# Editing an antibody Fv against ThiS

The target is the bacterial sulfur carrier protein ThiS: MKIRINGKDTAITGALTLREFIAGRNIDIKIIVVEYNGKIVRKDRLDNIVLKDGDTVEIINFVGGG

The starting design is an antibody Fv: VH: EVQLQQSGPELVKPGASVKMSCKASGYTFTDYSMHWNKQSHGKSLEWIGYIVVRDDDAGYNHKFKGKATLTVDKSSSTAYMDVRTLTSEDSAVYYCGRQEGGQMVYWGQGTTLTVSS VL: DVLMTQTPLSLPVSLGDQASISCRSSQTALDYDGDNTLEWYLQKPGQSPKLLIYKASNRASGVPDRFSGSGSGTDFTLKISRVEAEDLGVYYCFQENVETGTFGGGTKLEIK

The two are predicted to dock like this:
């Protein structure tokens, strides 16, 4: 499947929850805001969202320069 | 079976703090979020917030920011809520609830807090 | 802030009656799949609340089919087709969004 992450098209194989996707990118969940298809995701919902073809994800990191 | 056992009733003076507990059993504690709710006598329920146990990451209803603090002890499968700077308006029954799929399916029995001068 | 308005505040019934409880929200709340987040809870005297309905119309496990939920957007209804003694108590609607969760004020179902 193909999803758009921070404005960049990305190919993903298989079904992933949003939590599993973020975990695979080595990002500290405590320092980010995630938007899924234009909606801010509350952190207790990350396991409830399964990525689908054409989805848009924005990951906003509060700690710059990493 | 899933159980949430809350700590016993508390009688405290205004200005103090209280820390109440919610001990979870019958499931993997780190797999689920824990939510907290307040019910003042004769009134509706108010949602306080959640803690994502795996991440030790809490979110709050803005009405309770600075008033309530949510923590967990993963080794004892216990969630905690600390309520500070107590007033009579904090007198209520407080419930923990395990969320599953977005719903509060399992609830603790409640902890009664009485703030009395 | 979301305002949740339940009507009526008190609903006196005879056993066997049909009961209808309304919940109105000041704003629509949809989950990430586009489903309504509206839930119904029953709190019997001296007990913790119990989930009855989720996503406006789905019965939780073990909830009898005499309970039904309907509605979308901002207007929701819980119906009980034949009230039994075990159904008495206070009913709360609940709606959740990214920032908060809000309970309605409650509807007490009681014997006439």
């Amino acid at each position: 499947m193909k999803i758009r992450i921070n404005g960049k098209d990305t190919a993903i194989t298989g079904a992933l929850t949003l939590r599993e996707f973020i975990a695979g990118r080595n990002i500290d969940i405590k320092i980010i805001v995630v938007e899924y298809n234009g909606k801010i995701v509350r952190k207790d919902r990350l396991d409830n969202i399964v990525l689908k073809d054409g989805d848009t994800v924005e990951i906003i990191n509060f700690v710059g320069g990493g | 079976e899933v159980q949430l056992q809350q700590s016993g009733p508390e009688l405290v003076k205004p200005g103090a703090s209280v820390k109440m507990s919610c001990k979870a059993s019958g499931y993997t504690f780190t797999d689920y979020s824990m939510h907290w709710n307040k019910q003042s006598h004769g009134k509706s329920l108010e949602w306080i917030g959640y803690i994502v146990v795996r991440d030790d990451d809490a979110g709050y209803n803005h009405k309770f920011k600075g008033k309530a603090t949510l923590t967990v002890d993963k080794s004892s499968s216990t969630a905690y809520m600390d309520v500070r700077t107590l007033t009579s308006e904090d007198s209520a029954v407080y419930y923990c609830g395990r969320q599953e799929g977005g719903q509060m399916v399992y609830w603790g029995q409640g902890t009664t807090l009485t703030v009395s001068s | 802030d979301v305002l949740m308005t339940q009507t009526p505040l008190s609903l006196p019934v005879s056993l066997g009656d049909q009961a209808s409880i309304s919940c109105r929200s000041s704003q629509t709340a949809l989950d990430y799949d586009g489903d309504n987040t509206l839930e119904w809870y029953l709190q019997k005297p001296g007990q913790s609340p119990k989930l009855l309905i989720y996503k406006a119309s789905n019965r939780a496990s073990g909830v009898p089919d005499r309970f039904s939920g309907s509605g979308s957007g901002t207007d929701f209804t819980l119906k009980i087709s034949r009230v039994e003694a075990e159904d008495l108590g206070v009913y709360y609607c609940f709606q959740e969004n990214v920032e908060t969760g809000t309970f309605g004020g409650g509807t007490k179902l009681e014997i006439k």

The site is largely basic. It includes helical residues Arg19, Lys43, Asp44, Arg45, Asp47 and Asn48, strand residue Tyr36, and loop residues Lys30, Lys39 through Arg42, Ile49 and Lys52. Target residues carry no prefix, while H: and L: mark the antibody's heavy and light chains, each numbered sequentially. All structures and binding effects here are computed, not measured. Each candidate is made from, and compared with, the best design so far, called the incumbent.

Candidate 1. The edits H:Ser33 to Asn, H:Tyr50 to Phe and L:Val98 to Pro together rank far worse. In the incumbent, the tyrosine rests against Arg42 and Asp44, while the serine and valine only graze the target. The candidate has no reliable pose, so the effects of the missing hydroxyl and the other changes cannot be separated.

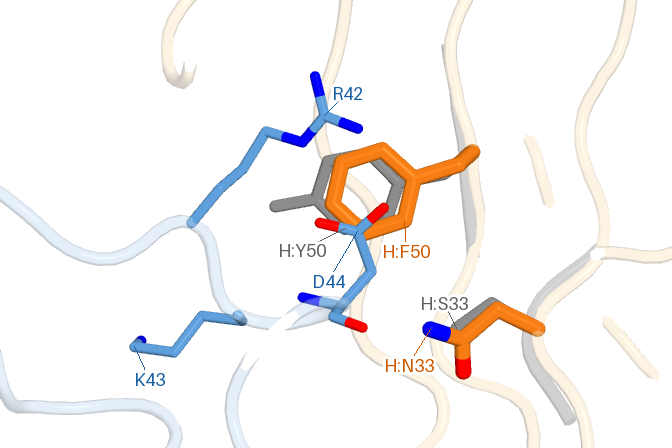
H:Tyr50 to Phe and H:Ser33 to Asn are overlaid on the incumbent's pose near Arg42, Lys43 and Asp44, with old side chains gray, new ones orange and target residues blue. Each close-up shows one of several predicted models, with close polar atoms joined by dashes; the text counts only contacts that most of the models share.

Candidate 2. Changing only H:Tyr50 to Thr gives a large predicted loss, and the complex cannot be modelled with confidence. Threonine is much shorter than tyrosine and probably cannot replace the broad surface that this CDR-H2 residue offers Arg42 and Asp44.

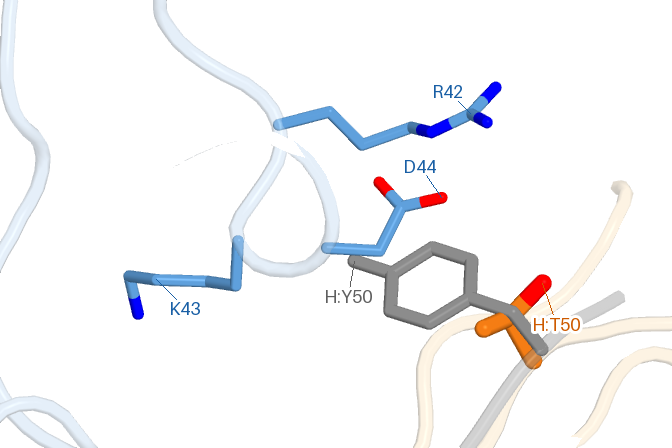
H:Tyr50 to Thr is overlaid on the incumbent's pose beside Arg42, Lys43 and Asp44.

Candidate 3. With H:Val52 to Asn, the antibody is predicted to bind much more weakly and has no dependable placement. The valine lies against Lys43 and Asp44. Charged residues have nonpolar stems, which may suit a compact hydrocarbon better than an amide that needs hydrogen-bond partners.

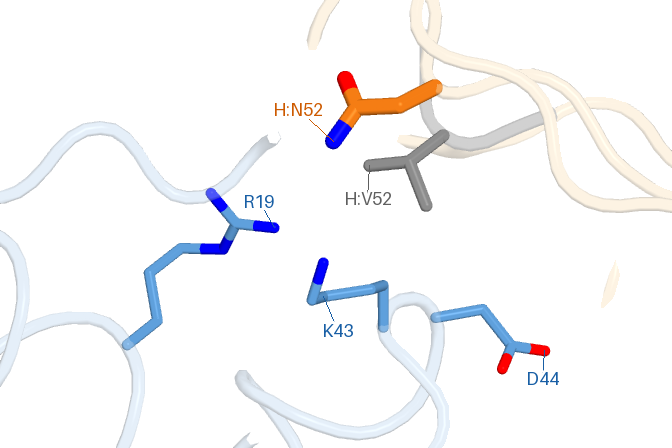
H:Val52 to Asn is superimposed on the incumbent's pose near Arg19, Lys43 and Asp44.

Candidate 4. Combining H:Tyr50 to Phe, H:Gln99 to Val and L:Glu96 to Arg is far inferior by the score. The glutamine makes only glancing contact, but the glutamate forms salt bridges with Arg42 and Arg45. Reversing its charge plausibly causes repulsion, although the tyrosine also changes and no trustworthy pose emerges.

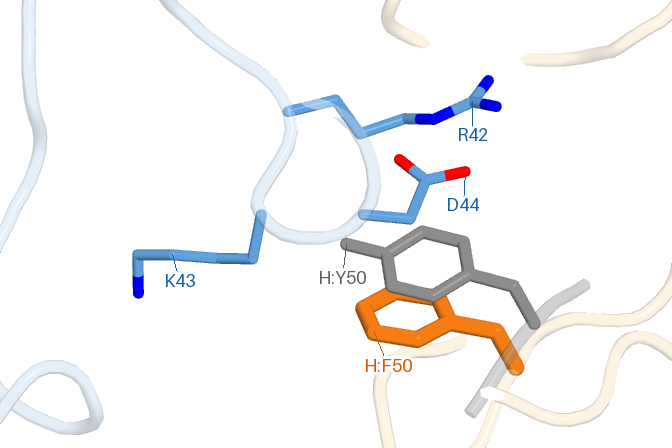
H:Tyr50 to Phe is overlaid on the incumbent's pose beside Arg42, Lys43 and Asp44.

Candidate 5. The single edit H:Arg54 to Leu ranks far worse, leaving the pose uncertain. The arginine sits close to Arg19, so removing its positive charge might have been expected to help. The contacts do not explain this result.

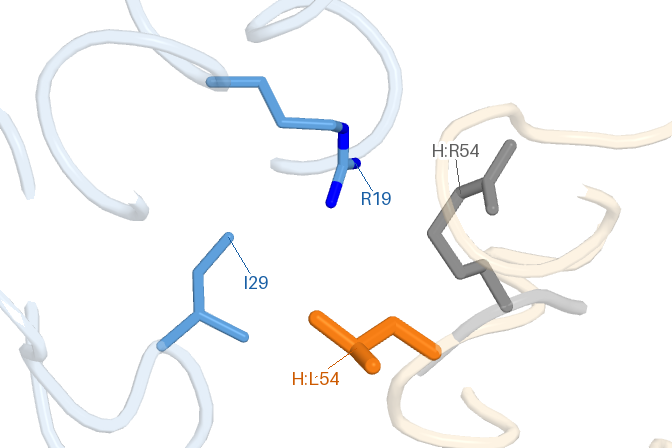
H:Arg54 to Leu is shown with Arg19 and Ile29.

Candidate 6. A large predicted loss follows H:Gly101 to Gln, L:Asn97 to Arg and L:Val98 to Tyr. Beforehand, the glycine brushes Asn48, the valine brushes Ile40 and Arg42, and the asparagine's backbone hydrogen-bonds to Arg42. Extra bulk and positive charge in CDR-L3 may be unwelcome beside that arginine, but there is no credible pose to check.

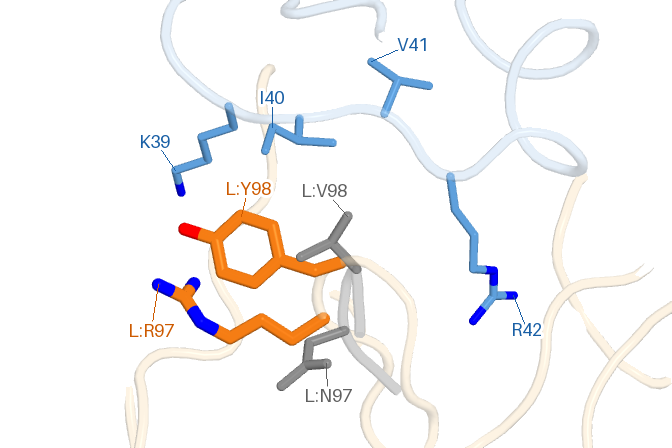
L:Val98 to Tyr and L:Asn97 to Arg appear beside the stretch from Lys39 to Arg42.

Candidate 7. With H:Asp57 to Ser, L:Tyr32 to Pro and L:Asn36 to Asp, the design is far inferior by the score and cannot be placed reliably. The original aspartate touches Lys30 and forms a salt bridge with Lys43. The CDR-L1 tyrosine nestles among Tyr36, Lys39, Val41, Arg45 and Ile49 and hydrogen-bonds to the backbone of Ile40 and Arg42. Losing either could be costly, whereas the asparagine has no stable contact to lose. The starting design remains the incumbent.

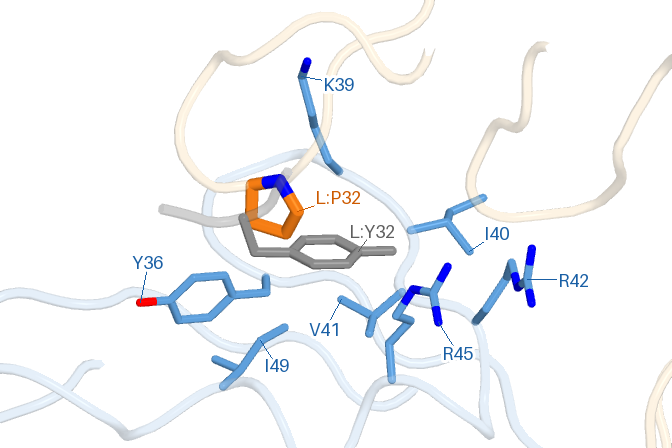
L:Tyr32 to Pro is shown among Tyr36, Lys39 through Arg42, Arg45 and Ile49.

Candidate 8. The edit L:Gly101 to Asp is predicted to bind more tightly. Where the CDR-L3 glycine has no lasting contact, the aspartate forms salt bridges with Arg42 and Arg45. Meanwhile L:Glu96 gives up its contacts with Arg42 and its unfavorable closeness to Asp44. The gain probably comes from placing negative charge where it meets the arginines without crowding the target's own acid. This candidate becomes the incumbent.

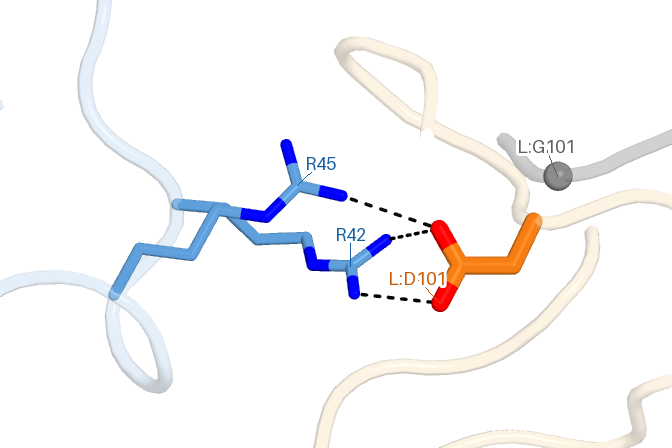
L:Gly101 to Asp is shown with Arg42 and Arg45.

Candidate 9. Together, H:Tyr50 to Lys, H:Asp55 to Trp and H:Gln99 to Asn rank far worse. The edits replace the ring against Arg42 and Asp44, remove the acid paired with Arg19, and shorten a glutamine that in this incumbent hydrogen-bonds to Asp44. Any of these could matter, and the pose is too uncertain to say which.

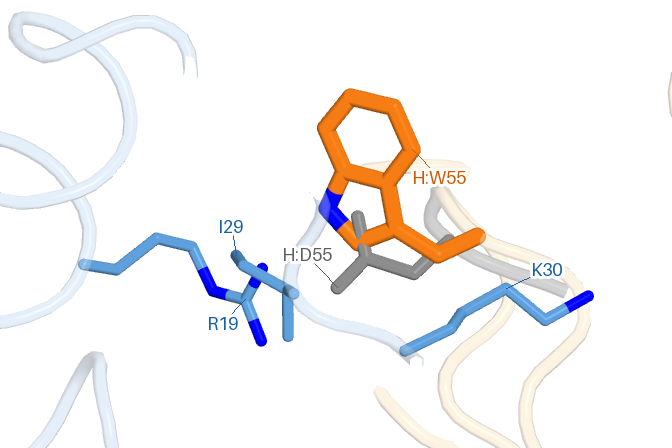
H:Asp55 to Trp is overlaid on the incumbent's pose near Arg19, Ile29 and Lys30.

Candidate 10. Introducing H:Tyr50 to Lys, H:Val52 to Gln and L:Val98 to Trp brings a large predicted loss, with no well-defined pose. The CDR-H2 residues that cover Arg42, Lys43 and Asp44 give way to flexible polar ones, while a bulky ring replaces a valine that skims Arg42 and Arg45. The result is consistent with candidates 2 and 3, though it isolates no edit.

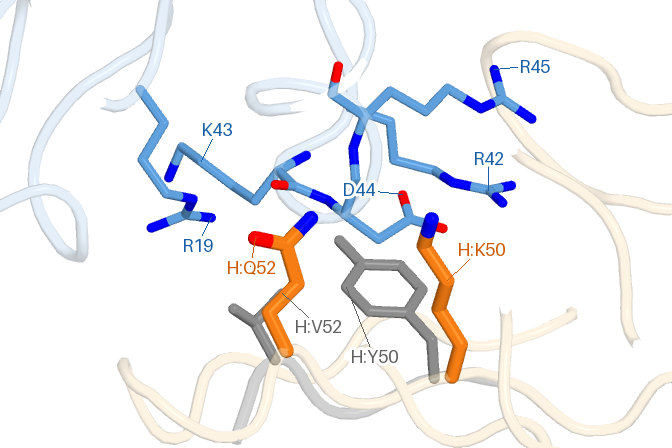
H:Val52 to Gln and H:Tyr50 to Lys are superimposed on the incumbent's pose near Arg19 and Arg42 through Arg45.

Candidate 11. After L:Asp101 to Ile, the antibody is predicted to bind much more weakly. The salt bridges to Arg42 and Arg45 give way to a faint touch on Arg42, and H:Trp47 loses contact with that arginine. L:Glu96 pairs with Arg42 again and H:Tyr50 reaches Lys43, but these do not compensate. The carboxylate thus seems to matter more than simply filling the space.

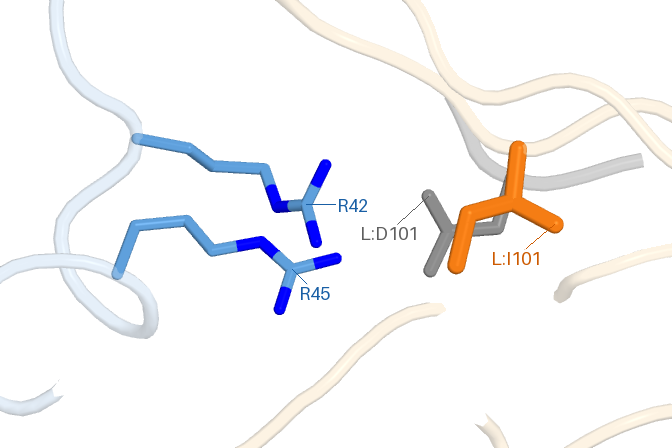
L:Asp101 to Ile is shown with Arg42 and Arg45.

Candidate 12. The set H:Ser33 to Asp, H:Val52 to Leu and L:Asp101 to Glu is inferior by the score. The new aspartate pairs with Arg19, the leucine still lies against Lys43 and Asp44, and H:Gln99 gains a hydrogen bond to Arg45. The glutamate keeps the salt bridges to Arg42 and Arg45, but its longer side chain comes close to Asp44. That repulsion, or the larger leucine, may outweigh the added contacts.

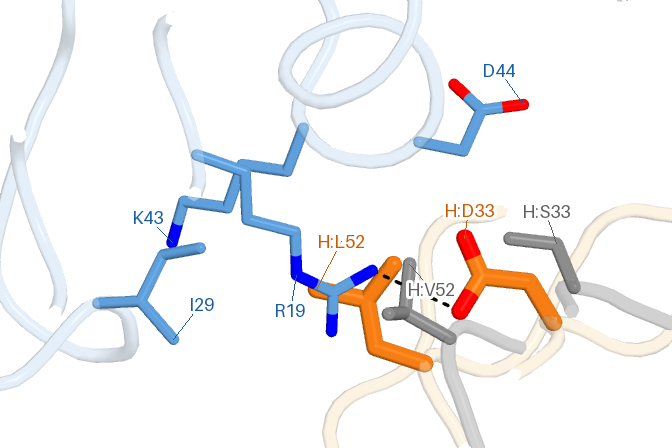
H:Val52 to Leu and H:Ser33 to Asp appear with Arg19, Ile29, Lys43 and Asp44.

Candidate 13. A predicted gain accompanies H:Arg54 to Lys, L:Asp35 to Asn and L:Asn97 to His. The lysine approaches the like-charged Arg19, whereas the arginine has no persistent contact in the incumbent. Neither residue at L:35 engages the target steadily, and the histidine retains the backbone hydrogen bond that the asparagine now makes to Arg45. These contacts offer no clear reason for the gain. All three edits pass into the new incumbent.

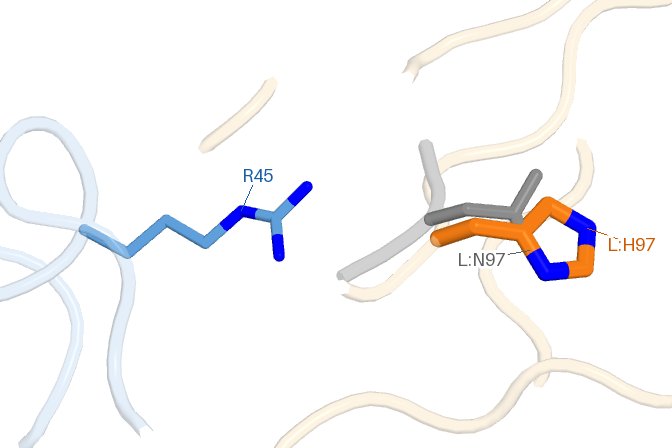
L:Asn97 to His is shown beside Arg45.

Candidate 14. The combination H:Ser33 to Pro, H:Gly101 to Gln and H:Gln103 to Pro ranks better. H:Pro33 settles against Asp44, which the serine only grazes. H:Gln101 extends the glycine's slight contact with Asn48 into packing and hydrogen-bonds to the backbone of Asp47. H:Gln99 gains a hydrogen bond to Asn48, although L:Glu96 loses its salt bridge with Arg45. H:Pro103, like its predecessor, makes no steady contact but may stiffen CDR-H3. The edits share the credit and are all carried forward. H:Gln101 also appears in candidate 6, so its value may depend on the accompanying changes.

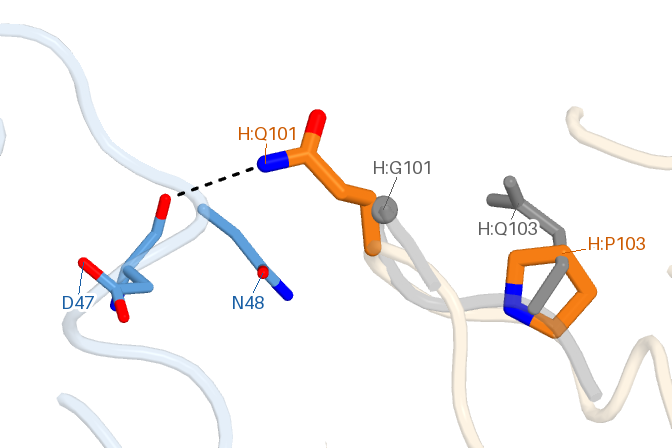
H:Gly101 to Gln and H:Gln103 to Pro are shown with Asp47 and Asn48.

Candidate 15. With H:Val52 to Leu, H:Asp56 to Ala and L:His97 to Phe, the predicted loss is large. The leucine keeps contact with Lys43 and Asp44, and the alanine, like the aspartate, hardly reaches Lys30. The phenylalanine leans on Arg45, but the backbone hydrogen bond there disappears. So do the hydrogen bonds from H:Gln99 to Asn48 and from H:Gln101 to Asp47, along with the packing of H:Lys54 on Arg19. Such scattered losses suggest a shifted fit, though no single edit can be blamed.

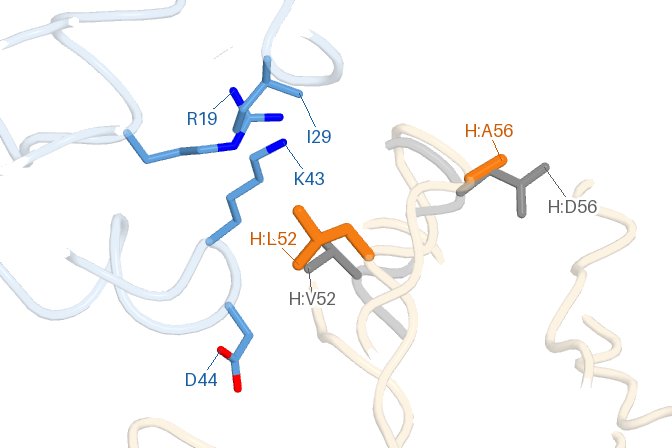
H:Val52 to Leu and H:Asp56 to Ala appear with Arg19, Ile29, Lys43 and Asp44.

The best design is candidate 14, which accumulates the edits of candidates 8, 13 and 14. It ranks far better than the start, and its interface is modelled with confidence: VH: EVQLQQSGPELVKPGASVKMSCKASGYTFTDYPMHWNKQSHGKSLEWIGYIVVKDDDAGYNHKFKGKATLTVDKSSSTAYMDVRTLTSEDSAVYYCGRQEQGPMVYWGQGTTLTVSS VL: DVLMTQTPLSLPVSLGDQASISCRSSQTALDYDGNNTLEWYLQKPGQSPKLLIYKASNRASGVPDRFSGSGSGTDFTLKISRVEAEDLGVYYCFQEHVETDTFGGGTKLEIK

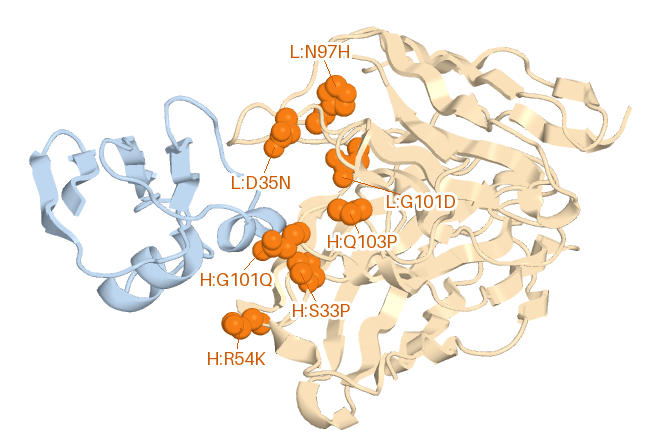
The final complex shows the target in pale blue and the antibody in pale orange, with side chains that differ from the start as orange spheres.

The predictions favor a binder that meets this target's basic residues with well-placed acids. The clearest case is aspartate at L:101, facing Arg42 and Arg45. H:Asp55, H:Asp57 and L:Asp33 likewise pair with Arg19, Lys43 and Lys52, though none is tested alone. Tyrosine at H:50 and compact valine at H:52 cover Arg42 through Asp44, supported by H:Trp47 and H:Pro33, while L:Tyr32 supplies broad aromatic contact around Val41. Polar side chains at H:His35, H:Gln99 and H:Gln101 provide hydrogen bonds along Asp44, Asp47 and Asn48, and the backbones of L:His97 and L:Glu99 engage Arg45 and Arg42.

The predictions disfavor shrinking H:50, making H:52 polar, and putting leucine at H:54 or isoleucine at L:101. Less certainly, since the evidence comes from combined edits, they argue against enlarging H:52, adding positive charge to CDR-L3, and extending the acid at L:101 toward Asp44.